A binder at this site had to pair nonpolar side chains with a surface of helices and strands where leucine, isoleucine, valine and phenylalanine lay among amides and charges. Covering the greasy groups releases water, but any polar group buried along with them needs a new partner. The target was a macro domain-containing protein, possibly a single domain of it, and the binder was a nanobody. All structures and binding outcomes described here were predicted by computer, not measured.

Target sequence: MMKHQLGRFTIELAKGDITGLRVDAIVNAANTQLILGSGVAGAIRQRGGPSIQMECNKLAPINTGEAVITGGGSLLASFVLHAVGPIYHQYEPHKAEELLEDAVLNSLNFIRLNELKSIALPAISAGVYGFPAKKCAEIMMSACFKYIEKYSDPDSDTPVKIILCLYDQNMYDIFQKAFEWEIEKRK

Starting nanobody: DVQLVESGGGLVQPGGSLRLSCAASGDTFGINLMGWYRQAPGKQRELVATIVGEDSTSYADSVKGRFTISRDNAKNTVYLQMNSLRPEDTAVYYCNAAKGGVQYRGDQYWGQGTLVTVSS

In silico complex, binder last:
Amino acid sequence: MMKHQLGRFTIELAKGDITGLRVDAIVNAANTQLILGSGVAGAIRQRGGPSIQMECNKLAPINTGEAVITGGGSLLASFVLHAVGPIYHQYEPHKAEELLEDAVLNSLNFIRLNELKSIALPAISAGVYGFPAKKCAEIMMSACFKYIEKYSDPDSDTPVKIILCLYDQNMYDIFQKAFEWEIEKRK
Amino acid sequence: DVQLVESGGGLVQPGGSLRLSCAASGDTFGINLMGWYRQAPGKQRELVATIVGEDSTSYADSVKGRFTISRDNAKNTVYLQMNSLRPEDTAVYYCNAAKGGVQYRGDQYWGQGTLVTVSS
């Protein structure tokens, strides 16, 4: 299991179905209309039940790069953070990277806004949205490290776990390499 | 912009009850997370309870079983029912609301606060 700790924060990798995790919040790879379609969003709809979509309907639309919170319905997670990553080829590469970073940071902001003790994120935009998997991992891992470095205040005491939950071994290996690089850069 | 106005604070004996209200007005579209914080003299502000949507609630350990947060979306109002009050619950209670998104990252909205004093 790949882990890194800075102050009260722990970043770790997991493999599996994000909707099966017992965490305070899971991140949905959302669209701007907050329609729970397929992939992670479909699993959330199926396991969480209809209340999540009903809340989303009151919040939609949101912009690419933004995130909003709903309850978790019947999920083990108490909340869902609906984060909209870019459809990669709709943007210049650097803009797509910026929007992906925004989606991650706006999701992580709910740690402070709702005092979350754990959050799990999937690979945002890497499926049908076409974000190259290696760049997706690099941007997402960098954003997680930026977040914990900004907010690793010694006065805040409650442990917080940030989990990157990857569906399959291939994506896990790609994220592991990006994770190792972030650690190496900091020695 | 969003305005939050608290009411319902006051002086109450230990073991008593109070119900706080927080009415939200203004540009309330996109607000789904609301909550109550409190600050006792000389202490840091602490979270008491949150509500997301209609019924997804969370409570600080110190108030579990005694306090209940609820909301009436038709009135844009959030409530905190406080039962079995103790002297250590004495504080100014603040209503809070938050929006998501990058441009709203620092956009928490706070009420002016309402004082709750629990003493004999």
């Amino acid at each position: 299991m790949m882990k890194h700790q800075l102050g009260r924060f722990t970043i770790e990798l997991a493999k599996g179905d994000i909707t099966g995790l017992r965490v305070d919040a899971i991140v949905n790879a959302a669209n701007t209309q907050l329609i729970l379609g397929s992939g992670v969003a479909g699993a959330i709809r199926q396991r969480g039940g209809p209340s999540i979509q009903m809340e989303c309907n009151k919040l939609a639309p949101i912009n690419t790069g933004e995130a909003v919170i709903t309850g978790g319905g019947s999920l083990l997670a108490s909340f869902v953070l609906h984060a909209v990553g870019p459809i990669y080829h709709q943007y210049e590469p650097h803009k797509a990277e910026e929007l992906l970073e925004d989606a991650v940071l706006n999701s992580l902001n709910f740690i402070r806004l709702n005092e979350l003790k754990s959050i799990a994120l999937p690979a945002i935009s890497a499926g049908v949205y076409g974000f190259p998997a290696k760049k997706c991992a690099e941007i997402m891992m960098s954003a997680c490290f930026k977040y914990i470095e900004k907010y690793s205040d010694p006065d805040s005491d409650t442990p917080v776990k940030i989990i990157l939950c990857l569906y399959d071994q291939n994506m896990y290996d790609i994220f592991q390499k990006a994770f190792e690089w972030e650690i190496e850069k900091r020695k | 912009d969003v305005q939050l106005v608290e009411s319902g604070g006051g002086l109450v004996q230990p073991g008593g009850s109070l119900r706080l209200s927080c009415a939200a007005s203004g540009d309330t579209f996109g607000i789904n997370l609301m909550g109550w914080y409190r600050q006792a003299p000389g202490k840091q502000r602490e979270l008491v309870a949150t509500i997301v949507g209609e019924d997804s609630t969370s409570y600080a350990d110190s108030v579990k079983g005694r306090f209940t947060i609820s909301r009436d979306n038709a009135k844009n109002t959030v409530y905190l029912q406080m039962n079995s009050l103790r002297p250590e619950d004495t504080a100014v209670y603040y209503c809070n609301a938050a929006k998501g998104g990058v441009q709203y990252r620092g956009d928490q909205y706070w009420g002016q606060g309402t004082l709750v004093t629990v003493s004999s």

Residues are numbered sequentially along each chain, not by an antibody scheme. Each mutant carried one replacement in the template, the best design up to that point.

## Mutant 1: F29Y

F29Y added a hydroxyl to Phe29 in the binder's CDR1, which grazed the target's Lys58, Leu59 and Ala60. The predicted affinity of the variant came out about even with the template's, and the template stayed. Tyr29 hydrogen-bonded to the backbone of target Ala60, a bond that perhaps only replaced one to water.

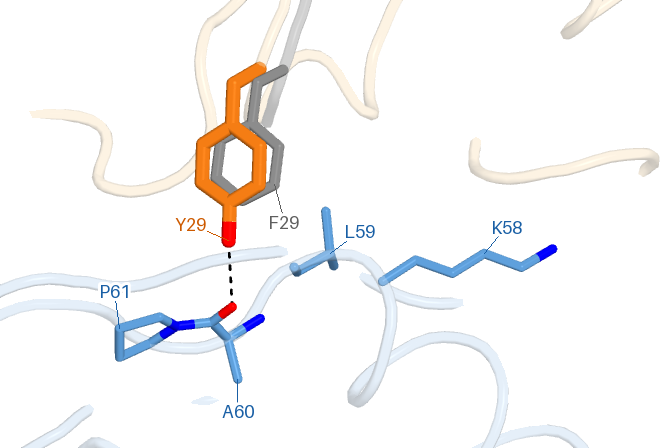
F29Y near target Lys58, Leu59, Ala60 and Pro61, with the old side chain gray, the new one orange and target residues blue. In every panel, a dashed line is a polar contact in that particular model; the text follows the consensus of the predictions, so the two can differ.

## Mutant 2: F29L

F29L exchanged the same lightly touching ring for an aliphatic side chain. After this replacement, the nanobody was predicted to bind much as before, and Phe29 remained. Leu29 made no steady contact with the target. Since neither gaining a bond nor losing contact mattered, this position probably contributed little.

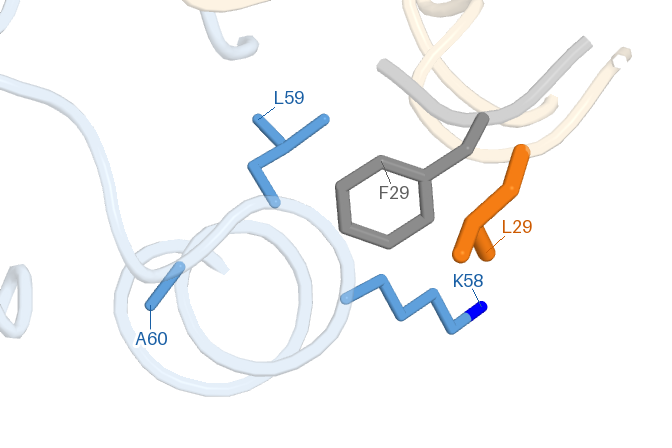
F29L near target Lys58, Leu59 and Ala60.

## Mutant 3: A98V

A98V enlarged Ala98 in CDR3, whose methyl group rested on the target's helical Leu113. It left the nanobody a far stronger binder in the prediction, and the mutant became the template. Val98 lay against the same leucine. The partner had not changed, but the extra methyl groups plausibly covered it more fully, and branching may have steadied the base of the loop.

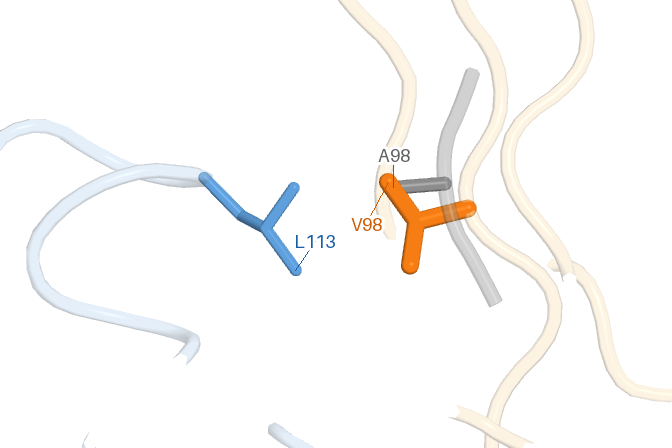
A98V beside target Leu113.

## Mutant 4: S56N

S56N put an amide in place of Ser56 in CDR2, which lay against the target's Phe79. It was expected to weaken binding greatly and was discarded. Asn56 touched target Gly71 as well as Phe79, and binder Gly101 gained a backbone hydrogen bond with target Ala67. These gains did not explain the loss, though the amide may have been partly buried without a partner.

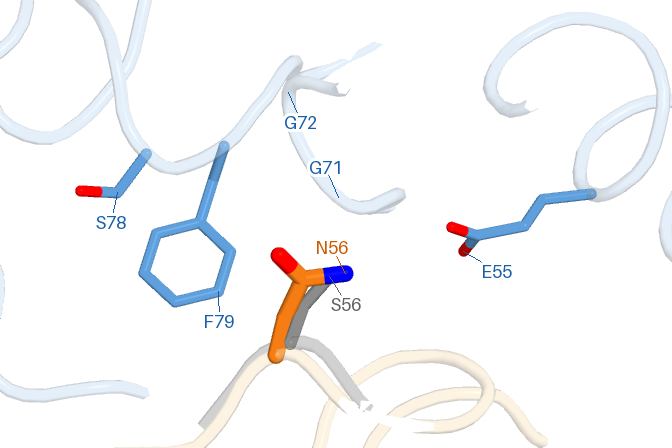
S56N among target Glu55, Gly71, Gly72, Ser78 and Phe79.

## Mutant 5: T50P

T50P replaced Thr50 in CDR2, which both nestled against the target's Asn114 and hydrogen-bonded to it. Against the template, it was predicted to make a far poorer binder, so Thr50 stayed. The mutant could not be placed reliably on the target. Proline lacks both the hydroxyl and a backbone NH, so it may have removed the bond and distorted the binder's strand.

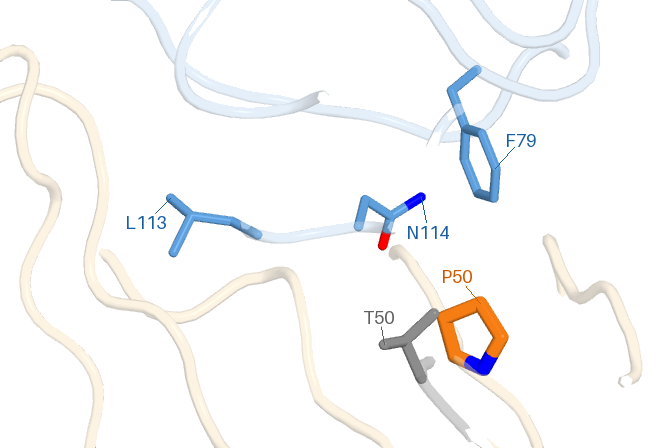
T50P near target Phe79, Leu113 and Asn114.

## Mutant 6: N32D

N32D turned an amide in CDR1 into a carboxylate. Asn32 had touched the target's Leu59 and hydrogen-bonded to its Glu55 and the backbone of its Ile69. The computed affinity came out far behind the template's, and the mutant was dropped. No dependable binding pose emerged. Aspartate has nearly the same shape, so the likely trouble was a negative charge beside Glu55 and nonpolar groups.

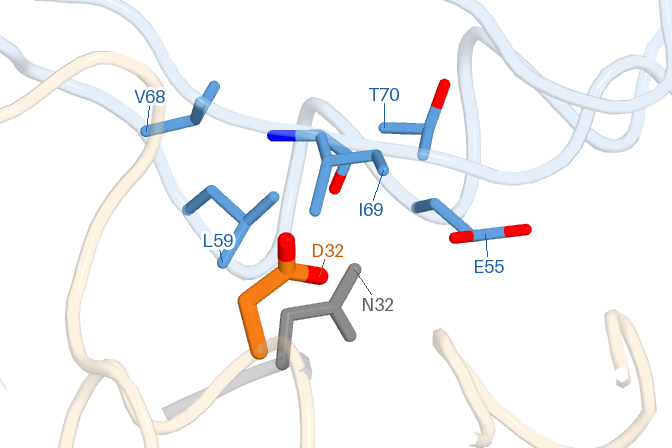
N32D, laid onto the template's pose, with target Glu55, Leu59, Val68, Ile69 and Thr70.

## Mutant 7: V98L

V98L lengthened the CDR3 side chain that rested on the target's Leu113. Afterward, modelled binding was about as tight as before, and Val98 was kept. Leu98 met target Phe110 instead. The binder's Leu33 and Gln108 also left Leu113, while its Leu33 and Ser58 engaged target Asn114. Leucine apparently traded one set of contacts for an equivalent one.

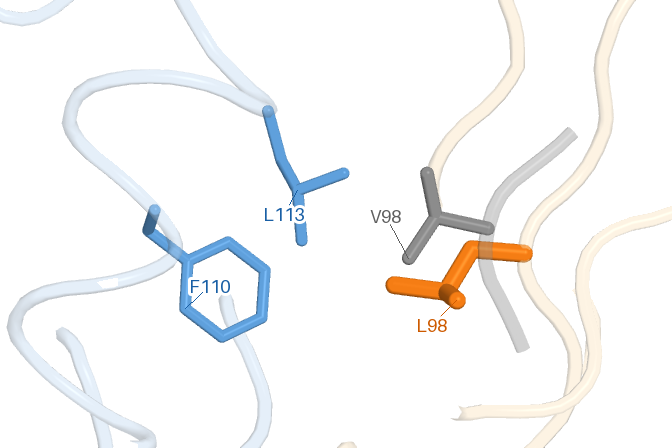
V98L beside target Phe110 and Leu113.

## Mutant 8: S58G

S58G removed the side chain of Ser58 in CDR2, which only brushed the target's Phe79 and Asn114. It left a far weaker binder by prediction and was not kept. Gly58 had no lasting target contact. So faint a contact hardly accounted for the loss, and glycine may instead have loosened the binder's strand.

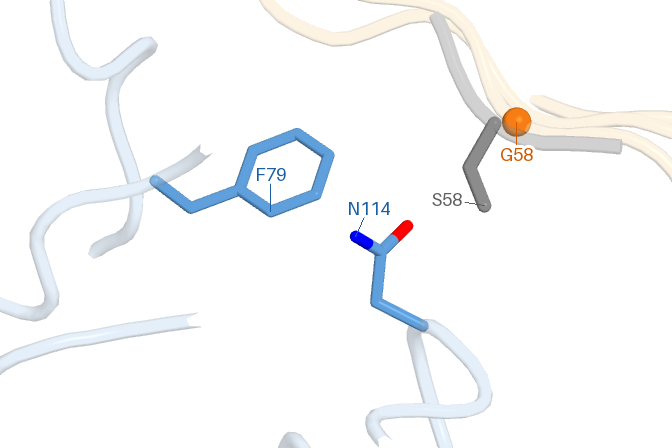
S58G near target Phe79 and Asn114.

## Mutant 9: N32I

N32I put a branched hydrocarbon where Asn32 touched the target's Leu59 and bonded to its Glu55 and Ile69 backbone. This was expected to weaken binding sharply, and the template stood. Ile32 packed against target Leu59, Val68 and Phe110, but the hydrogen bonds were gone, and binder Val98 lost target Leu113. Branching next to the backbone may have forced a fit too awkward to repay those bonds.

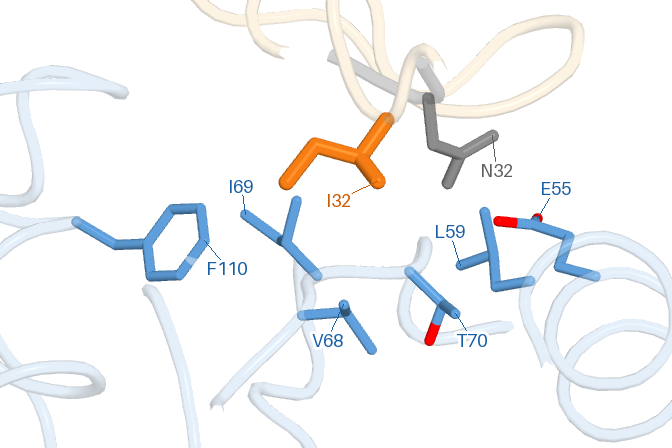
N32I among target Glu55, Leu59, Val68, Ile69, Thr70 and Phe110.

## Mutant 10: G100N

G100N gave a polar side chain to Gly100 in CDR3, which skimmed the target's Ala67 and Val68. Against the template, the mutant was predicted to be a poorer binder and was set aside. Asn100 pressed on target Val68, and binder Leu33 lost target Ile69. An amide facing hydrocarbon probably gave up water for little return.

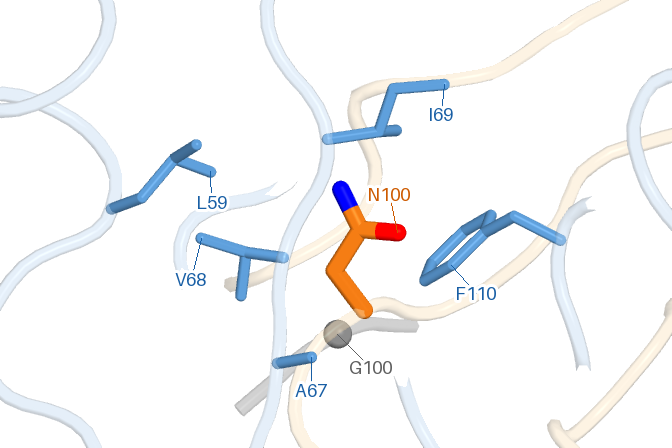
G100N near target Leu59, Ala67, Val68, Ile69 and Phe110.

## Mutant 11: S58H

S58H placed an imidazole where Ser58 lightly touched the target's Phe79 and Asn114. Its predicted affinity came out ahead, and it became the template. His58 reached the target's loop residue Glu115, lying against it and forming a hydrogen bond, the likely source of the gain. Meanwhile, binder Asn32 settled onto target Val68 and Ile69 and gave up its bond to Glu55, and binder Thr50 packed less closely on target Asn114.

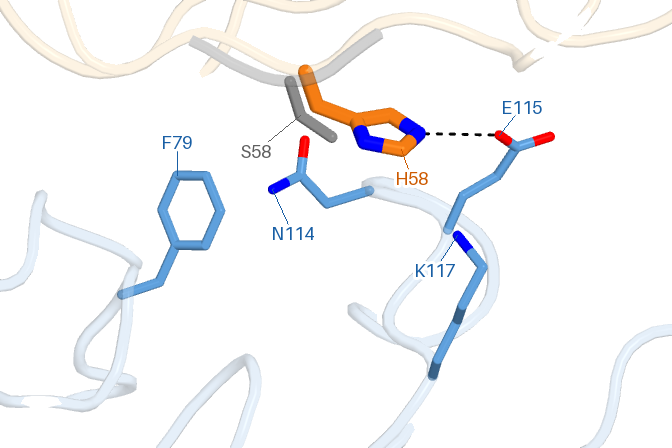
S58H near target Phe79, Asn114, Glu115 and Lys117.

## Mutant 12: G100A

G100A added only a methyl group to Gly100, at the fringe of the target's Ala67 and Val68. After this replacement, the nanobody was predicted to bind more tightly, and Ala100 entered the template. It just grazed target Ile62 and Val68, while binder Leu33 lost target Ile69, so contacts explained little. Alanine may have restrained the loop without bringing asparagine's polar bulk to a nonpolar surface.

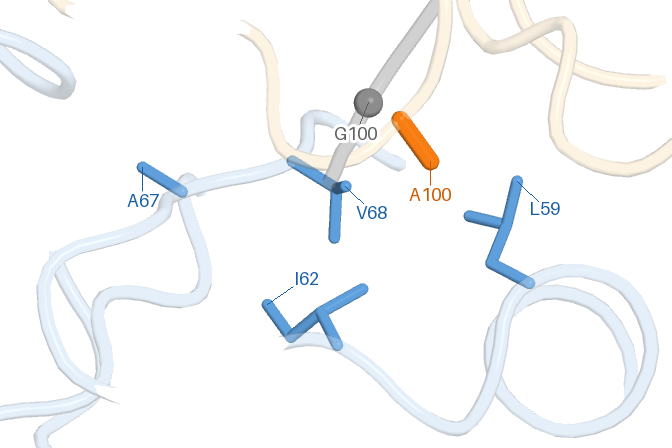
G100A near target Leu59, Ile62, Ala67 and Val68.

## Mutant 13: I31L

I31L moved the branch point of Ile31 in CDR1, which scarcely reached the target's Leu59. It left an about equally good binder in the calculation, and Ile31 stayed. Leu31 made the same marginal contact, probably too distant for its shape to matter.

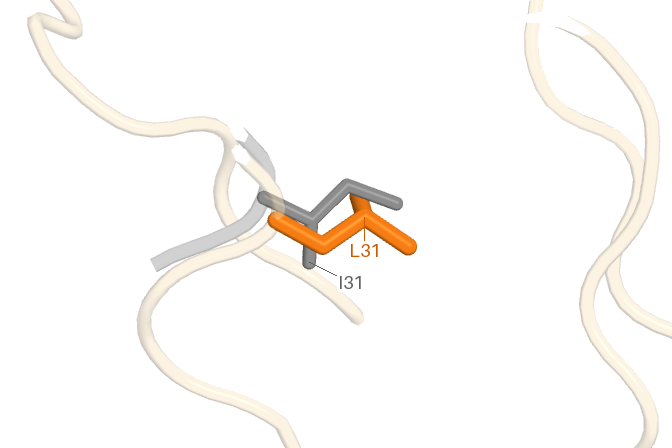
I31L, with no target residue close enough to be drawn.

## Mutant 14: A100D

A100D introduced a charge at Ala100, which brushed the target's Ile62 and Val68. It was expected to weaken binding severely, and alanine was retained. The prediction gave no trustworthy pose. A carboxylate is costlier to strip of water than an amide, which would fit the results for both aspartate and asparagine beside these nonpolar residues.

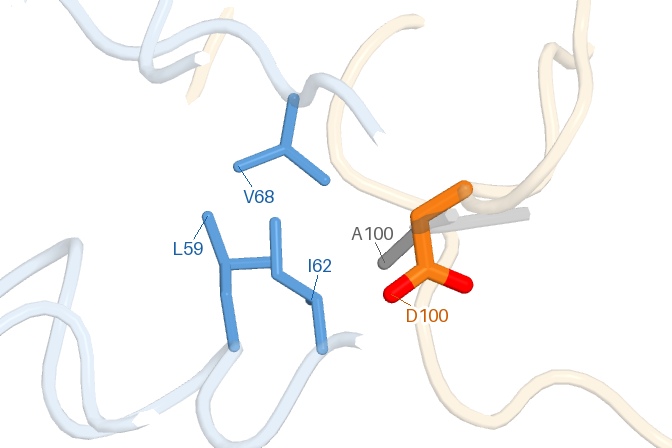
A100D near target Leu59, Ile62 and Val68.

## Mutant 15: L33V

L33V shortened Leu33 in CDR1, which sat against the target's Phe110 and Leu113. Compared with the template, it was predicted to give a poorer binder, so Leu33 stayed. Val33 only skimmed target Ile69, Phe110 and Asn114. Binder Glu54 gained a salt bridge with target Lys58, but this apparently could not make up for the lost hydrophobic reach.

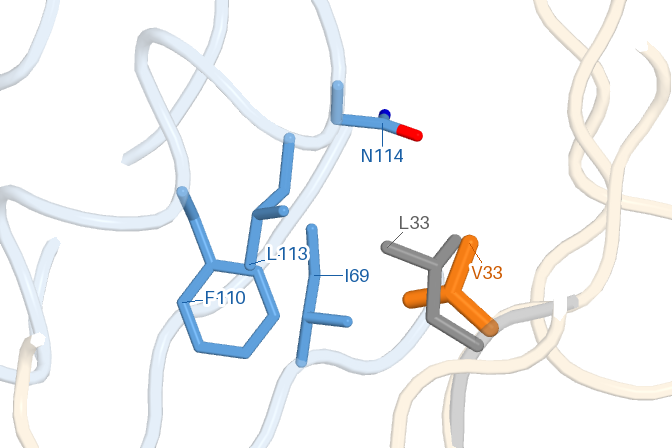
L33V among target Ile69, Phe110, Leu113 and Asn114.

## Mutant 16: T57I

T57I made Thr57 in CDR2 nonpolar, at a position in faint contact with the target's Phe79. The computed affinity came out about even, and the template was unchanged. Ile57 remained just as peripheral, while binder Leu33 exchanged target Leu113 for Ile69. The added hydrocarbon seemed to find little target surface to cover.

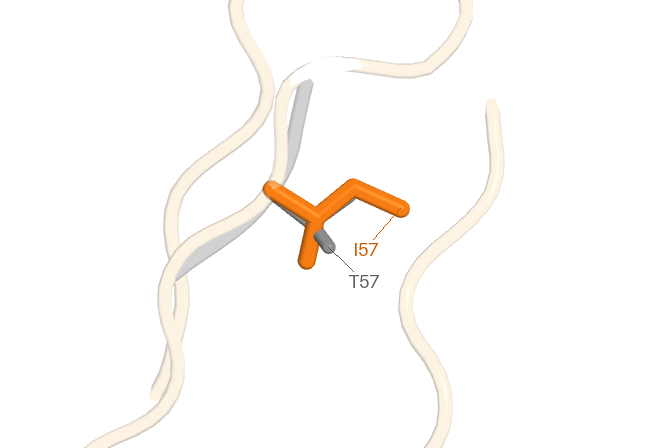
T57I, with no target residue near enough to be drawn.

## Mutant 17: N32M

N32M put a flexible, unbranched chain in place of Asn32, which now touched the target's Leu59, Val68 and Ile69 and bonded to the Ile69 backbone. After it, predicted binding was much as before, and Asn32 was kept. Met32 lost the bond but held the packing and added target Phe110. Binder Leu33 shifted from target Leu113 to Ile69 and Asn114. Unlike isoleucine in an earlier template, methionine perhaps fitted well enough to offset the missing bond.

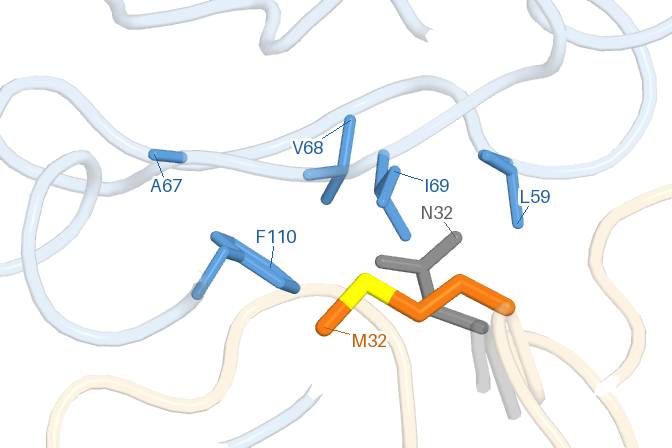
N32M among target Leu59, Ala67, Val68, Ile69 and Phe110.

## What the site favored

The best design carried A98V, S58H and G100A, and was predicted to bind far better than the starting nanobody, in a confidently modelled pose.

Final nanobody: DVQLVESGGGLVQPGGSLRLSCAASGDTFGINLMGWYRQAPGKQRELVATIVGEDSTHYADSVKGRFTISRDNAKNTVYLQMNSLRPEDTAVYYCNAVKAGVQYRGDQYWGQGTLVTVSS

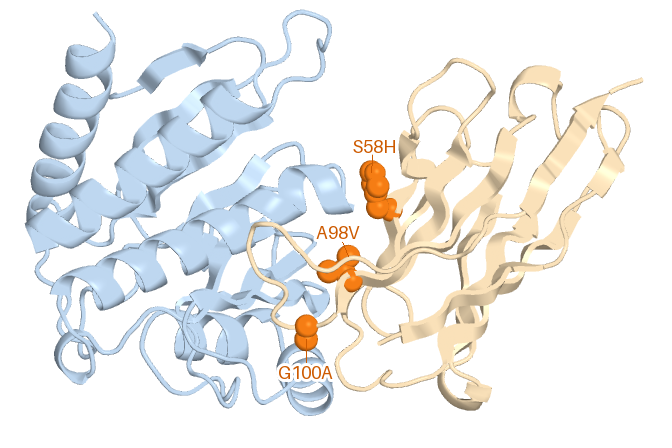
The final complex, with the target pale blue, the binder pale orange and side chains that differ from the start as orange spheres.

The predictions favored well-fitted hydrocarbon over the target's Phe110 and Leu113: leucine at binder position 33, and valine or leucine at 98. Binder position 32, facing target Leu59, Val68 and Ile69, accepted either hydrogen-bonding asparagine or pliable methionine. In CDR2, they favored Thr50 bonded to target Asn114, His58 bonded to target Glu115, and a small Ser56 against target Phe79. Alanine did best of the residues tried at binder position 100.

Binder residues left untested completed the interface: Val52 on target Ile69, Thr70 and Phe79, Leu47 on target Glu115, Tyr104 on target Leu105 and Asn106, and Gln108 on target Leu113. The replacements at binder positions 29, 31 and 57 made little predicted difference.

In the binder, the predictions disfavored aspartate at 32 or 100, asparagine at 56 or 100, isoleucine at 32, the shorter valine at 33, proline at 50 and glycine at 58. Extra contacts alone did not raise predicted affinity, which seemed to depend on side chains matching the size and polarity of their surroundings.